The target is a lipocalin-like domain-containing protein from Spirosoma. Its site is a surface built mainly of β-strands, where leucine, isoleucine and valine side chains lie among polar residues, with loops at the margins. The binder is a 67-residue miniprotein of three helices, which initially meets this surface with its first and third. All structures and effects on binding described here are computed predictions, not laboratory measurements.

Target sequence: MKKYYAFLVLLGIGFAACTKNNDVAPDSSSRIAGTYQLTYIRQDSADVVDSLVLPYIVGGQTVISGTITATRIAGTTPTDSLAVSLTVQGQASTSPLGRVEVRTNGNSYDLYSGTDKVGTADGTNIEIDTDPANTQTFRLVLRGKK

Starting binder: QIIRFFLRFPYKFFEKATGGKPLEELSEEEMEEVMEKMAEELEKEYGNDIFARIMYLFFKLAYKLLN

Here is the predicted structure of the unmutated complex.
Amino acid sequence: MKKYYAFLVLLGIGFAACTKNNDVAPDSSSRIAGTYQLTYIRQDSADVVDSLVLPYIVGGQTVISGTITATRIAGTTPTDSLAVSLTVQGQASTSPLGRVEVRTNGNSYDLYSGTDKVGTADGTNIEIDTDPANTQTFRLVLRGKK
Amino acid sequence: QIIRFFLRFPYKFFEKATGGKPLEELSEEEMEEVMEKMAEELEKEYGNDIFARIMYLFFKLAYKLLN
């Protein structure tokens, strides 16, 4: 390891010992950031509940897999940009889901789109739920895990 | 069968966009027009909320599975 630990120590000391957390403070948006592997999709309609475990494997081959990605957005309010990607036969398609405010709730975090709660996360698991109060005809639940 | 899972919710928007034409009968050009129409209808009914964006992704995936 070269003289690099002097450089790394400056970065580490600045992070660990520095109190200028206004710029780079760890916050709820940082704690949930990252890529989660999709494990589950559920679709609720009036008459039917249907679900799919991911990765979807046929004959020992992964046919469908996916991710949820949370990316921290710099600002005064803890915010992440969410995206969902689904890969089929090696080809990925990605949809940005927009920004969510990240609000601490005990040991986890609630995700809000405006005034609507649309998910939860704890840094290891994330769930997106389009209608947790179950007030609408259609509801989607996606789960991911790091 | 797995395609039906991903098309379950977009079914009413798909029917509206295609005028009832089956998905497998769409040309690539027609499919692009259908996707634009579905995006418009999803945005109109649900705005830019997370539900609409996931539904659009499901439709794109179903189309890829057919091609």
């Amino acid at each position: 390891m070269k003289k690099y630990y002097a450089f790394l120590v400056l970065l580490g000391i600045g992070f660990a010992a520095c109190t200028k957390n206004n710029d780079v403070a760890p916050d709820s948006s940082s704690r949930i950031a990252g890529t989660y592997q999709l494990t589950y999709i559920r679709q609720d309609s009036a008459d039917v509940v249907d679900s799919l475990v991911l990765p979807y494997i046929v004959g020992g081959q992964t046919v469908i897999s996916g991710t949820i990605t949370a990316t921290r957005i710099a600002g005064t309010t803890p915010t992440d940009s969410l995206a969902v990607s689904l890969t089929v036969q090696g080809q990925a398609s990605t949809s940005p889901l927009g920004r969510v405010e990240v609000r601490t709730n005990g040991n986890s975090y609630d995700l809000y789109s405006g005034t609507d709660k649309v998910g939860t996360a704890d840094g290891t698991n994330i769930e997106i739920d389009t209608d947790p109060a179950n007030t609408q005809t259609f509801r989607l639940v996606l789960r991911g895990k790091k | 069968q797995i395609i039906r899972f991903f098309l379950r919710f977009p079914y009413k928007f798909f029917e509206k966009a295609t005028g009832g034409k089956p998905l497998e009968e769409l040309s690539e050009e027609e499919m692009e027009e259908v996707m634009e129409k579905m995006a418009e209808e999803l945005e109109k009914e649900y705005g830019n909320d997370i539900f609409a964006r996931i539904m659009y992704l499901f439709f794109k995936l179903a189309y890829k599975l057919l091609n």

Each mutant is made from, and compared with, the best design so far, called the template. Edited residues always belong to the binder.

The first mutant changes Phe51 to Ala and Ile54 to Leu, both in helix 3. Phe51 lies against target Thr130, Phe138 and Leu140, and Ile54 against target Leu97, Leu140 and Leu142. The mutant scores about level with the template, which stays in place. Ala51 retains only target Thr130, while Leu54 adds target Val84, so a loss and a gain in packing may cancel.

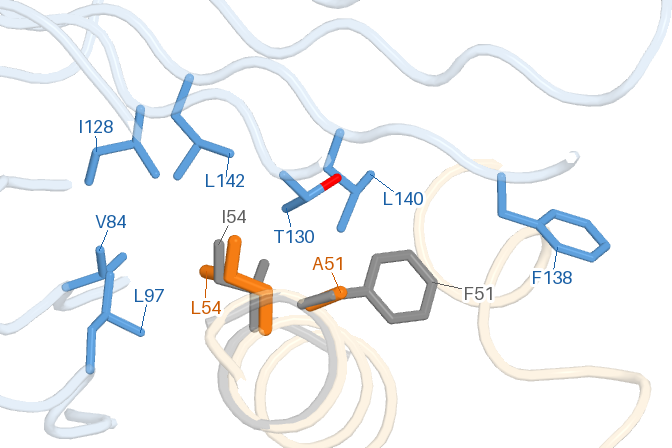
Ile54 to Leu and Phe51 to Ala near target Leu97, Thr130 and Leu140, with old side chains gray, new ones orange and target residues blue. Dashes in these pictures mark polar contacts in a single prediction; a bond that most other predictions lack is treated as absent in the text.

Arg53 to Tyr, Met55 to Tyr and Leu65 to Met also fall in helix 3. Arg53 hydrogen-bonds with target Ser95 and Pro96 and rests on Leu97, while Met55 meets target Leu140 and Leu65 meets target Val88. This combination scores below the template. Its placement is too uncertain to reveal new contacts, although losing the arginine's polar interactions is one possible cost.

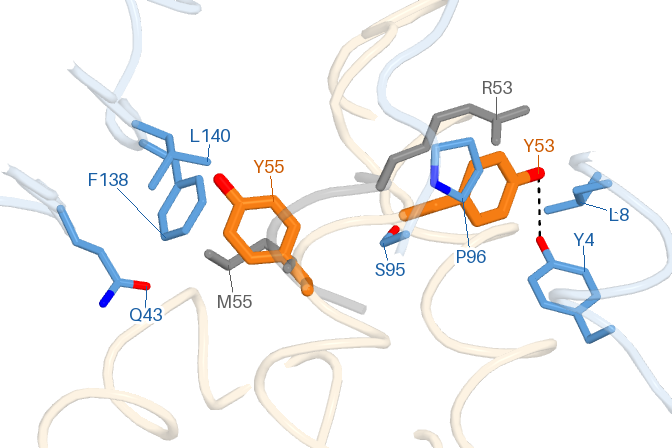
Arg53 to Tyr and Met55 to Tyr, with target Ser95, Pro96, Phe138 and Leu140.

Leu57 to Tyr alters a helix 3 residue that spans target Val84, Leu86 and Ser93 to Ser95. The result is a near tie, and the template is kept. The tyrosine forms hydrogen bonds with target Leu86 and Ser93, but binder Ile2 and Phe6 lose target Leu52. The new bonds may only repay the cost of removing a hydroxyl from water.

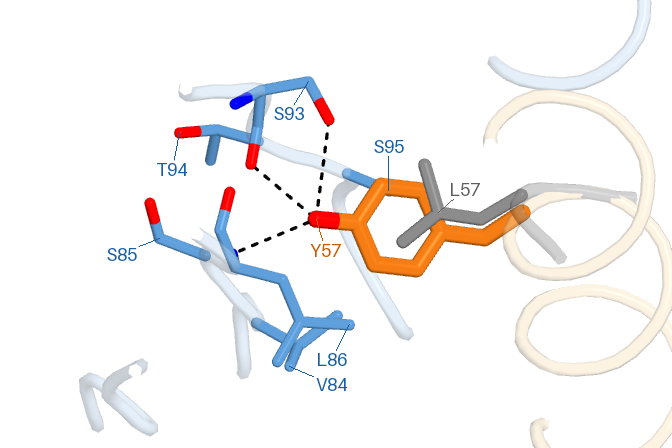
Leu57 to Tyr beside target Val84, Leu86 and Ser93, with the old binder laid onto the new pose.

In helix 1, Phe9 to Val removes a ring that touches target Gln43 to Ser45 and Phe138 to Leu140. The mutant scores much as the template does and is not adopted. Valine still reaches target Gln43 and Phe138, and binder Lys12 gains contact with the latter, suggesting that a large side chain is dispensable here.

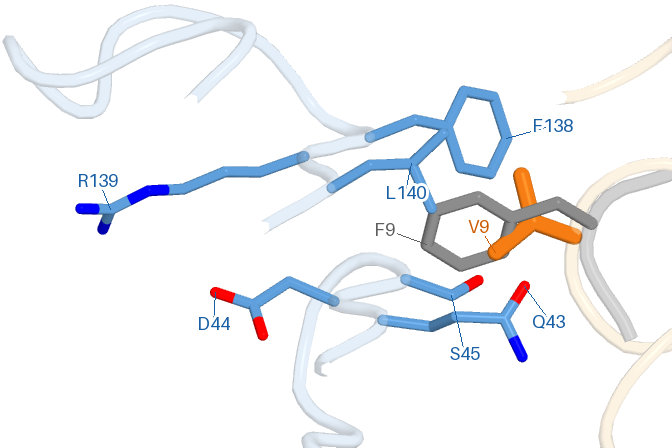
Phe9 to Val, with target Gln43, Phe138 and Leu140.

The next mutant combines Phe5 to Met, Lys60 to Arg and Lys64 to Arg. Phe5, in helix 1, sits among target Ile41, Gln43 and Asp50 to Leu52. In helix 3, Lys60 grazes target Thr94, and Lys64 hydrogen-bonds to target Ala92 and Ser93. Together the edits score below the template, and no reliable binding geometry emerges. Flexible methionine may replace a flat ring poorly, but the arginines could also be responsible.

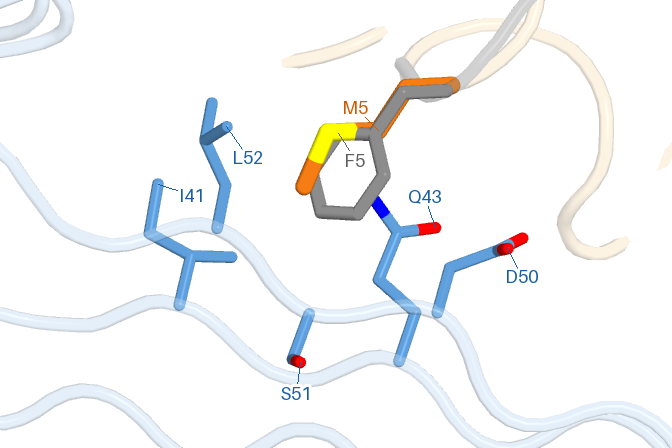
Phe5 to Met among target Ile41, Gln43, Asp50 and Leu52.

Arg8 to Asn, in helix 1, is joined by Ile50 to Tyr and Arg53 to Val in helix 3. Arg8 touches target Val48 and forms a salt bridge with target Asp50, Ile50 contacts target Leu97 and Val118, and Arg53 lies along target Ser95 to Leu97. The mutant scores far below the template and cannot be placed with confidence. Lost arginine interactions and crowding by the tyrosine are both plausible causes.

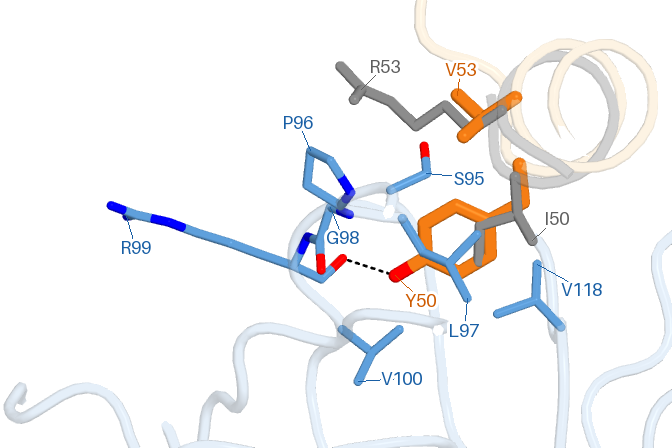
Ile50 to Tyr and Arg53 to Val, with target Ser95, Pro96, Leu97 and Val118.

Phe5 to Leu and Leu61 to Phe remove the ring beside target Ile41 and Leu52 and introduce one where helix 3 meets target Leu86 and Val88. This pair scores far below the template. Without a dependable model of the complex the cause is unsettled, though leucine may cover too little of the surface beneath Phe5.

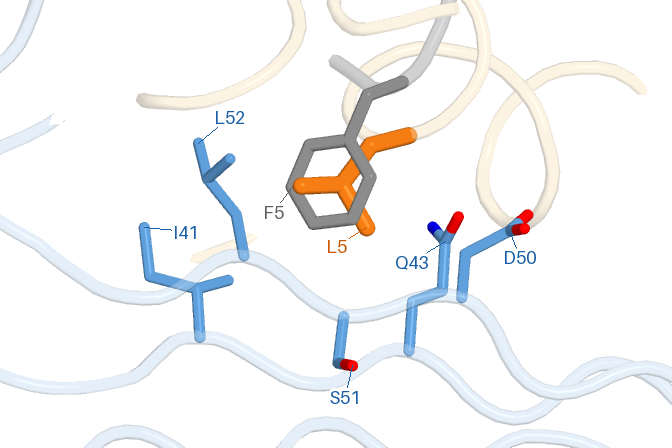
Phe5 to Leu, with target Ile41, Gln43 and Leu52.

Another pair, Phe5 to Asp and Ile50 to Met, alters the same ring and the binder's contact with target Leu97 and Val118. It scores below the template, again with an uncertain pose. Aspartate would bring a negative charge close to hydrophobic side chains and to target Asp50, which is probably unfavorable, but its effect cannot be separated from the methionine's.

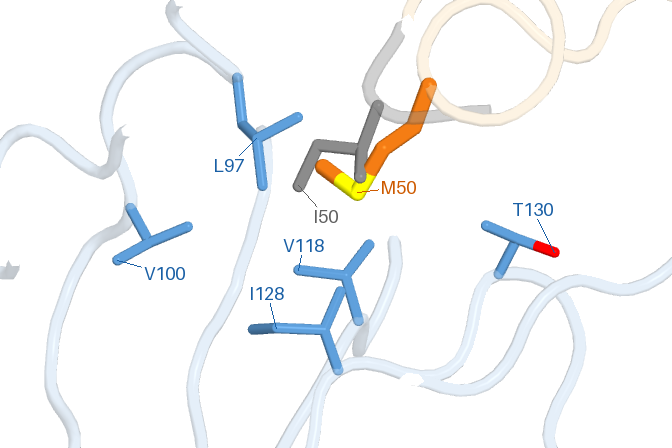
Ile50 to Met near target Leu97, Val100 and Val118.

Ile2 to Leu, Tyr46 to Gln, Phe51 to Ala and Leu57 to Phe involve all three helices. Ile2 touches target Leu52, Tyr56 and Ile64, and Tyr46 brushes target Phe138. Phe51 covers target Thr130, Phe138 and Leu140, while Leu57 crosses the strands bearing target Leu86 and Ser93. The mutant scores above the template and replaces it. Leu2 now meets target Val63, Ile64 and Gln89, and Gln46 contacts target Gln136 and hydrogen-bonds to the backbone of target Phe138. Ala51 keeps target Thr130, and Phe57 retains the leucine's partners. The added bond and a broad ring across the strands may both help, but no edit can be credited alone.

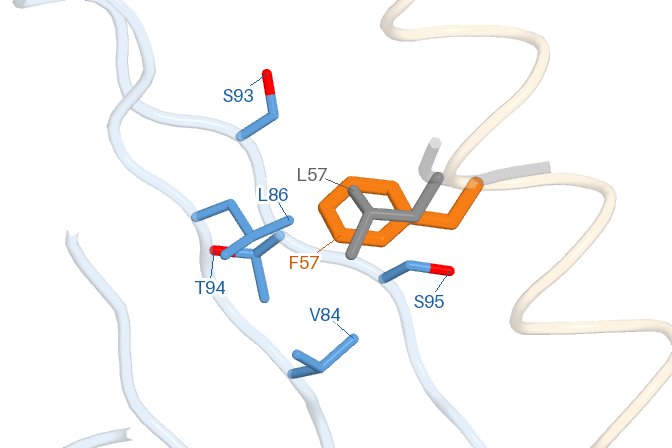
Leu57 to Phe against target Val84, Leu86 and Ser93 to Ser95.

On this new template, Gln46 to Arg and Leu61 to Phe change the residue bonded to target Phe138 and one that rests on target Leu86. The two designs score about equally, so neither edit is retained. Arg46 trades the backbone bond for one to target Gln136, and Phe61 extends to target Ile64, Thr87 and Val88. A ring thus seems tolerable at binder position 61, which casts suspicion on Phe5 to Leu in the earlier pair.

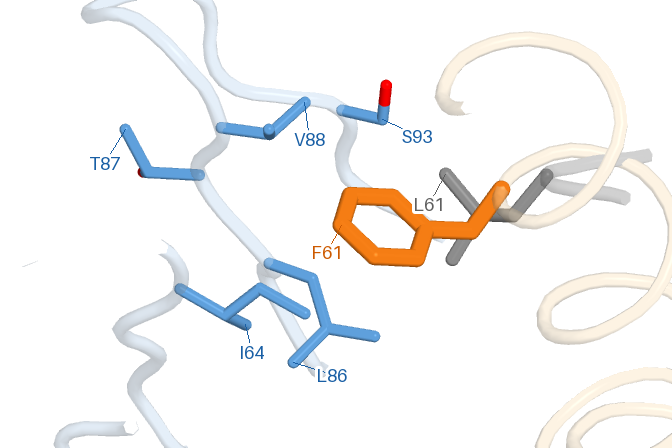
Leu61 to Phe, with target Ile64, Leu86, Thr87 and Val88.

Ile54 to Leu is now tried alone, at a position touching target Leu97 and Leu140. It scores above the template and is carried forward. Leucine keeps both partners and adds target Leu142, perhaps because branching farther from the backbone fits this hydrophobic patch better. Leucine also generally favors a helix more than isoleucine does. Since the same edit brought no net gain in the first mutant, its benefit may depend on the surrounding residues.

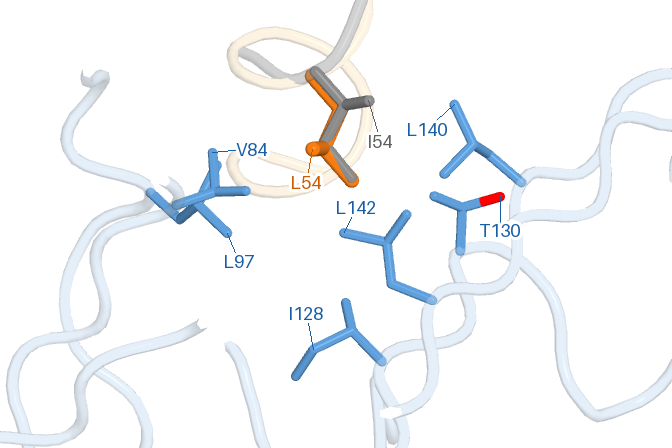
Ile54 to Leu among target Leu97, Leu140 and Leu142.

The following mutant carries Arg8 to Pro, Phe9 to Arg, Lys12 to Val and Asp49 to Glu. Arg8 pairs with target Asp50, Phe9 and Lys12 both lean on target Phe138, and Asp49 just reaches target Leu97 and Ser113. It scores far below the template. Pro8 and Val12 make no lasting contact, while Arg9 leaves the hydrophobic surface to take over the salt bridge. Proline, lacking a backbone amide hydrogen, may also distort helix 1.

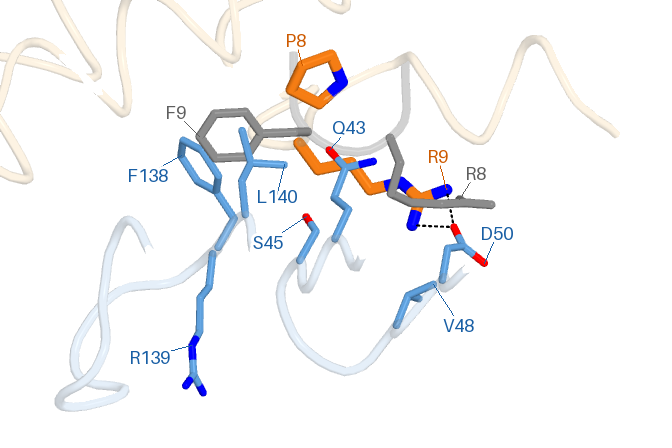
Phe9 to Arg and Arg8 to Pro, with target Ser45, Asp50 and Phe138.

Phe5 to Arg, Phe6 to Tyr and Phe58 to Met each replace an interface phenylalanine. Phe5 lies by target Ile41 and Leu52, Phe6 by target Ile64, Leu86 and Val88, and Phe58 by target Ile41, Gln43 and Leu140. The resulting design scores far below the template, and its pose shifts. Arg5 finds no stable partner, Tyr6 moves to target Leu52 and hydrogen-bonds to target Tyr56, and Met58 touches target Leu86 and Leu140. The original rings probably act together to seat the binder.

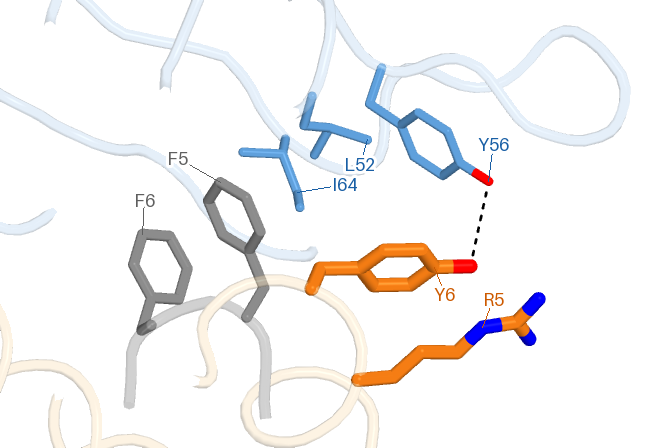
Phe6 to Tyr and Phe5 to Arg near target Leu52, Tyr56 and Ile64, with the old binder laid onto the new pose.

Gln1 to Ser alters the binder's terminus, which has no regular target partner, and Phe9 to Ala trims the ring against target Gln43 and Phe138 to Leu140. Scoring above the template, this mutant succeeds it. Ala9 keeps the backbone hydrogen bond to target Gln43 and most of the ring's neighbors, and binder Leu42 now reaches target Phe138. The small side chain may let helix 2 approach more closely, although a contribution from Ser1 is not excluded.

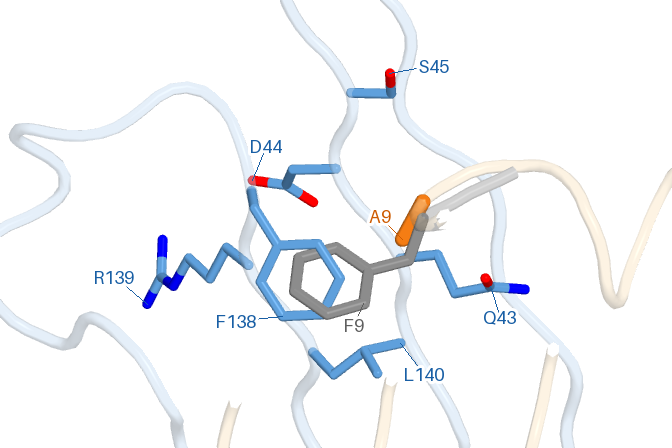
Phe9 to Ala, with target Gln43, Phe138 and Leu140.

In helix 3, Asp49 to Ser accompanies Tyr56 to Glu and Phe59 to Thr. Asp49 only skims target Leu97 and Ser113, and the other two have no persistent contact with the target. The mutant scores above the template, and all three edits are kept. Ser49 hydrogen-bonds to target Ser113, suggesting that a short, neutral hydroxyl suits this edge of the site. Glu56 and Thr59 remain off the interface, so contacts do not explain any part they play.

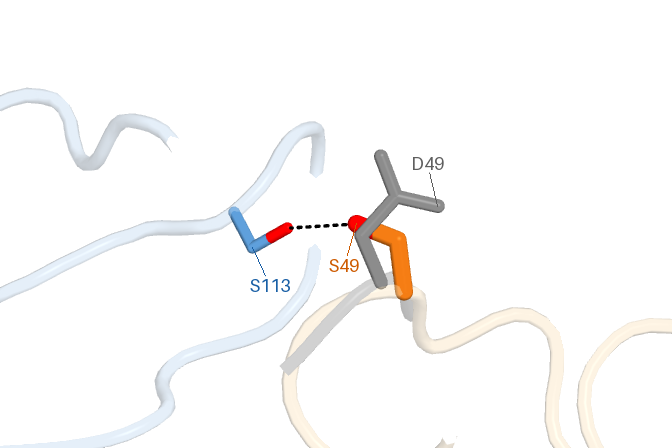
Asp49 to Ser beside target Ser113.

Ala9 to Phe and Phe57 to Leu restore starting residues, alongside Pro10 to Gln and Leu42 to Ile. In the template, Ala9, Pro10 and Leu42 gather around target Phe138, while Phe57 covers target Val84, Leu86 and Ser93 to Ser95. This set scores far below the template. Gln10 and Ile42 lose contact with the target, whereas Phe9 adds target Asp44 and Leu57 keeps the ring's partners. Disrupted packing around target Phe138 is a likely contributor.

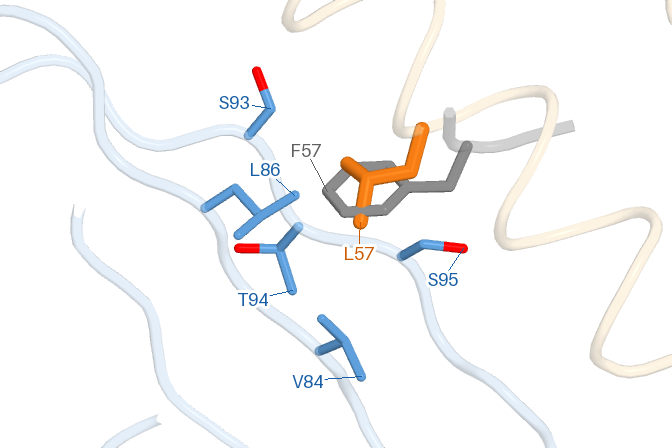
Phe57 to Leu, with target Val84, Leu86 and Ser93 to Ser95.

Lys12 to Glu, Leu42 to Met and Ala51 to Val affect the same region. Lys12 lightly touches target Ala46 and Thr137, Leu42 meets target Phe138, and Ala51 meets target Thr130 and Phe138. The mutant scores far below the template. Although Glu12 gains a hydrogen bond to target Thr137, neither Met42 nor Val51 holds target Phe138. The fit around that ring appears sensitive to shape even when the replacements stay hydrophobic.

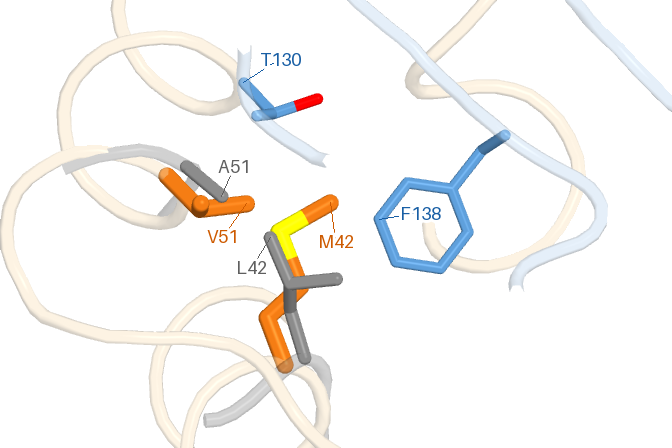
Ala51 to Val and Leu42 to Met near target Thr130 and Phe138.

Arg8 to Gln changes a residue that runs along target Gln43 and Val48 and forms the salt bridge with target Asp50. This single edit scores far below the template. Glutamine still touches target Gln43 and makes a backbone hydrogen bond with target Ser45, but the other partners are lost. Arginine's charge and reach therefore seem important to predicted binding in a way that polarity alone cannot replace.

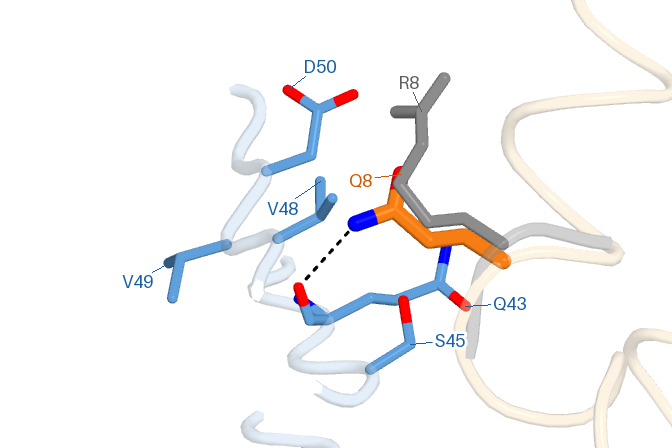
Arg8 to Gln, with target Gln43, Ser45, Val48 and Asp50.

Gly47 to Pro, in the loop before helix 3, is combined with Ile50 to Phe and Leu54 to Tyr. Gly47 makes glancing contact with target Asp116, Ile50 lies on target Leu97, Gly98 and Val118, and Leu54 on target Leu97 and Leu142. The combination scores far below the template. Phe50 additionally reaches target Leu82, Val100 and Ser113, and Tyr54 reaches target Leu140, so lost packing is no explanation. The rings may crowd the interface, or proline may strain the loop.

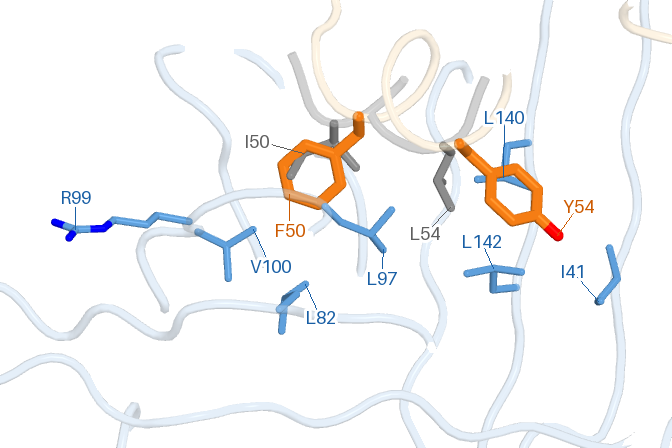
Ile50 to Phe and Leu54 to Tyr among target Leu82, Leu97, Val100, Leu140 and Leu142.

The best design overall is the mutant that introduces Ser49, Glu56 and Thr59, and it inherits Ser1, Leu2, Ala9, Gln46, Ala51, Leu54 and Phe57 from earlier templates. It scores far above the starting binder, and its interface is predicted with confidence.

Final binder: SLIRFFLRAPYKFFEKATGGKPLEELSEEEMEEVMEKMAEELEKEQGNSIAARLMEFFTKLAYKLLN

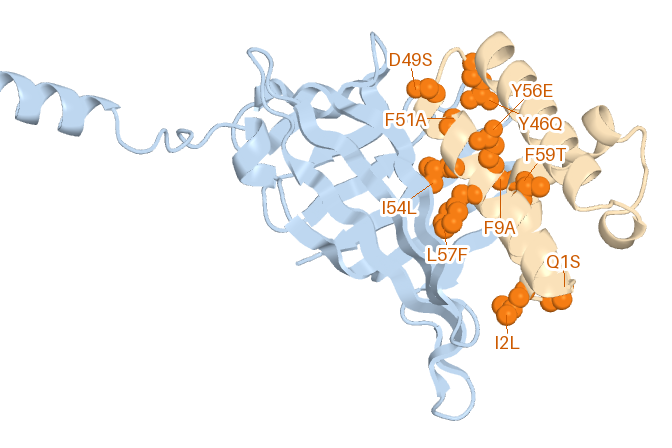
The final complex, with the target pale blue, the binder pale orange and side chains that differ from the start as orange spheres.

The predictions favor a binder that lays a hydrophobic face across the target's strands. Binder Phe5, Phe6 and Phe58 cover the region of target Ile41, Leu52, Ile64 and Leu86, and Phe57 spans target Val84, Leu86 and Ser93 to Ser95. Every mutant lacking Phe5 scores below its template, although each carries other edits. Beside target Leu97, medium aliphatic side chains are preferred, with isoleucine at binder position 50 and leucine at 54, the latter supported by a single edit. Around target Phe138, the favored arrangement has alanines at binder positions 9 and 51, which appear to leave room for Pro10, Phe13, Leu42 and Met55 to enclose the target's ring.

Among polar contacts, the clearest predicted requirement is arginine at binder position 8, opposite target Asp50. Hydrogen bonds from binder Gln46, Asn48, Ser49 and Lys64 complete the modelled interface, though none is tested alone. The predictions argue against removing that salt bridge or replacing Phe5 and, less directly, against disturbing the residues around target Phe138, placing large rings at binder positions 50 and 54, or introducing proline at 8 or 47. They favor side chains sized to each patch of the target over those that simply touch more of it.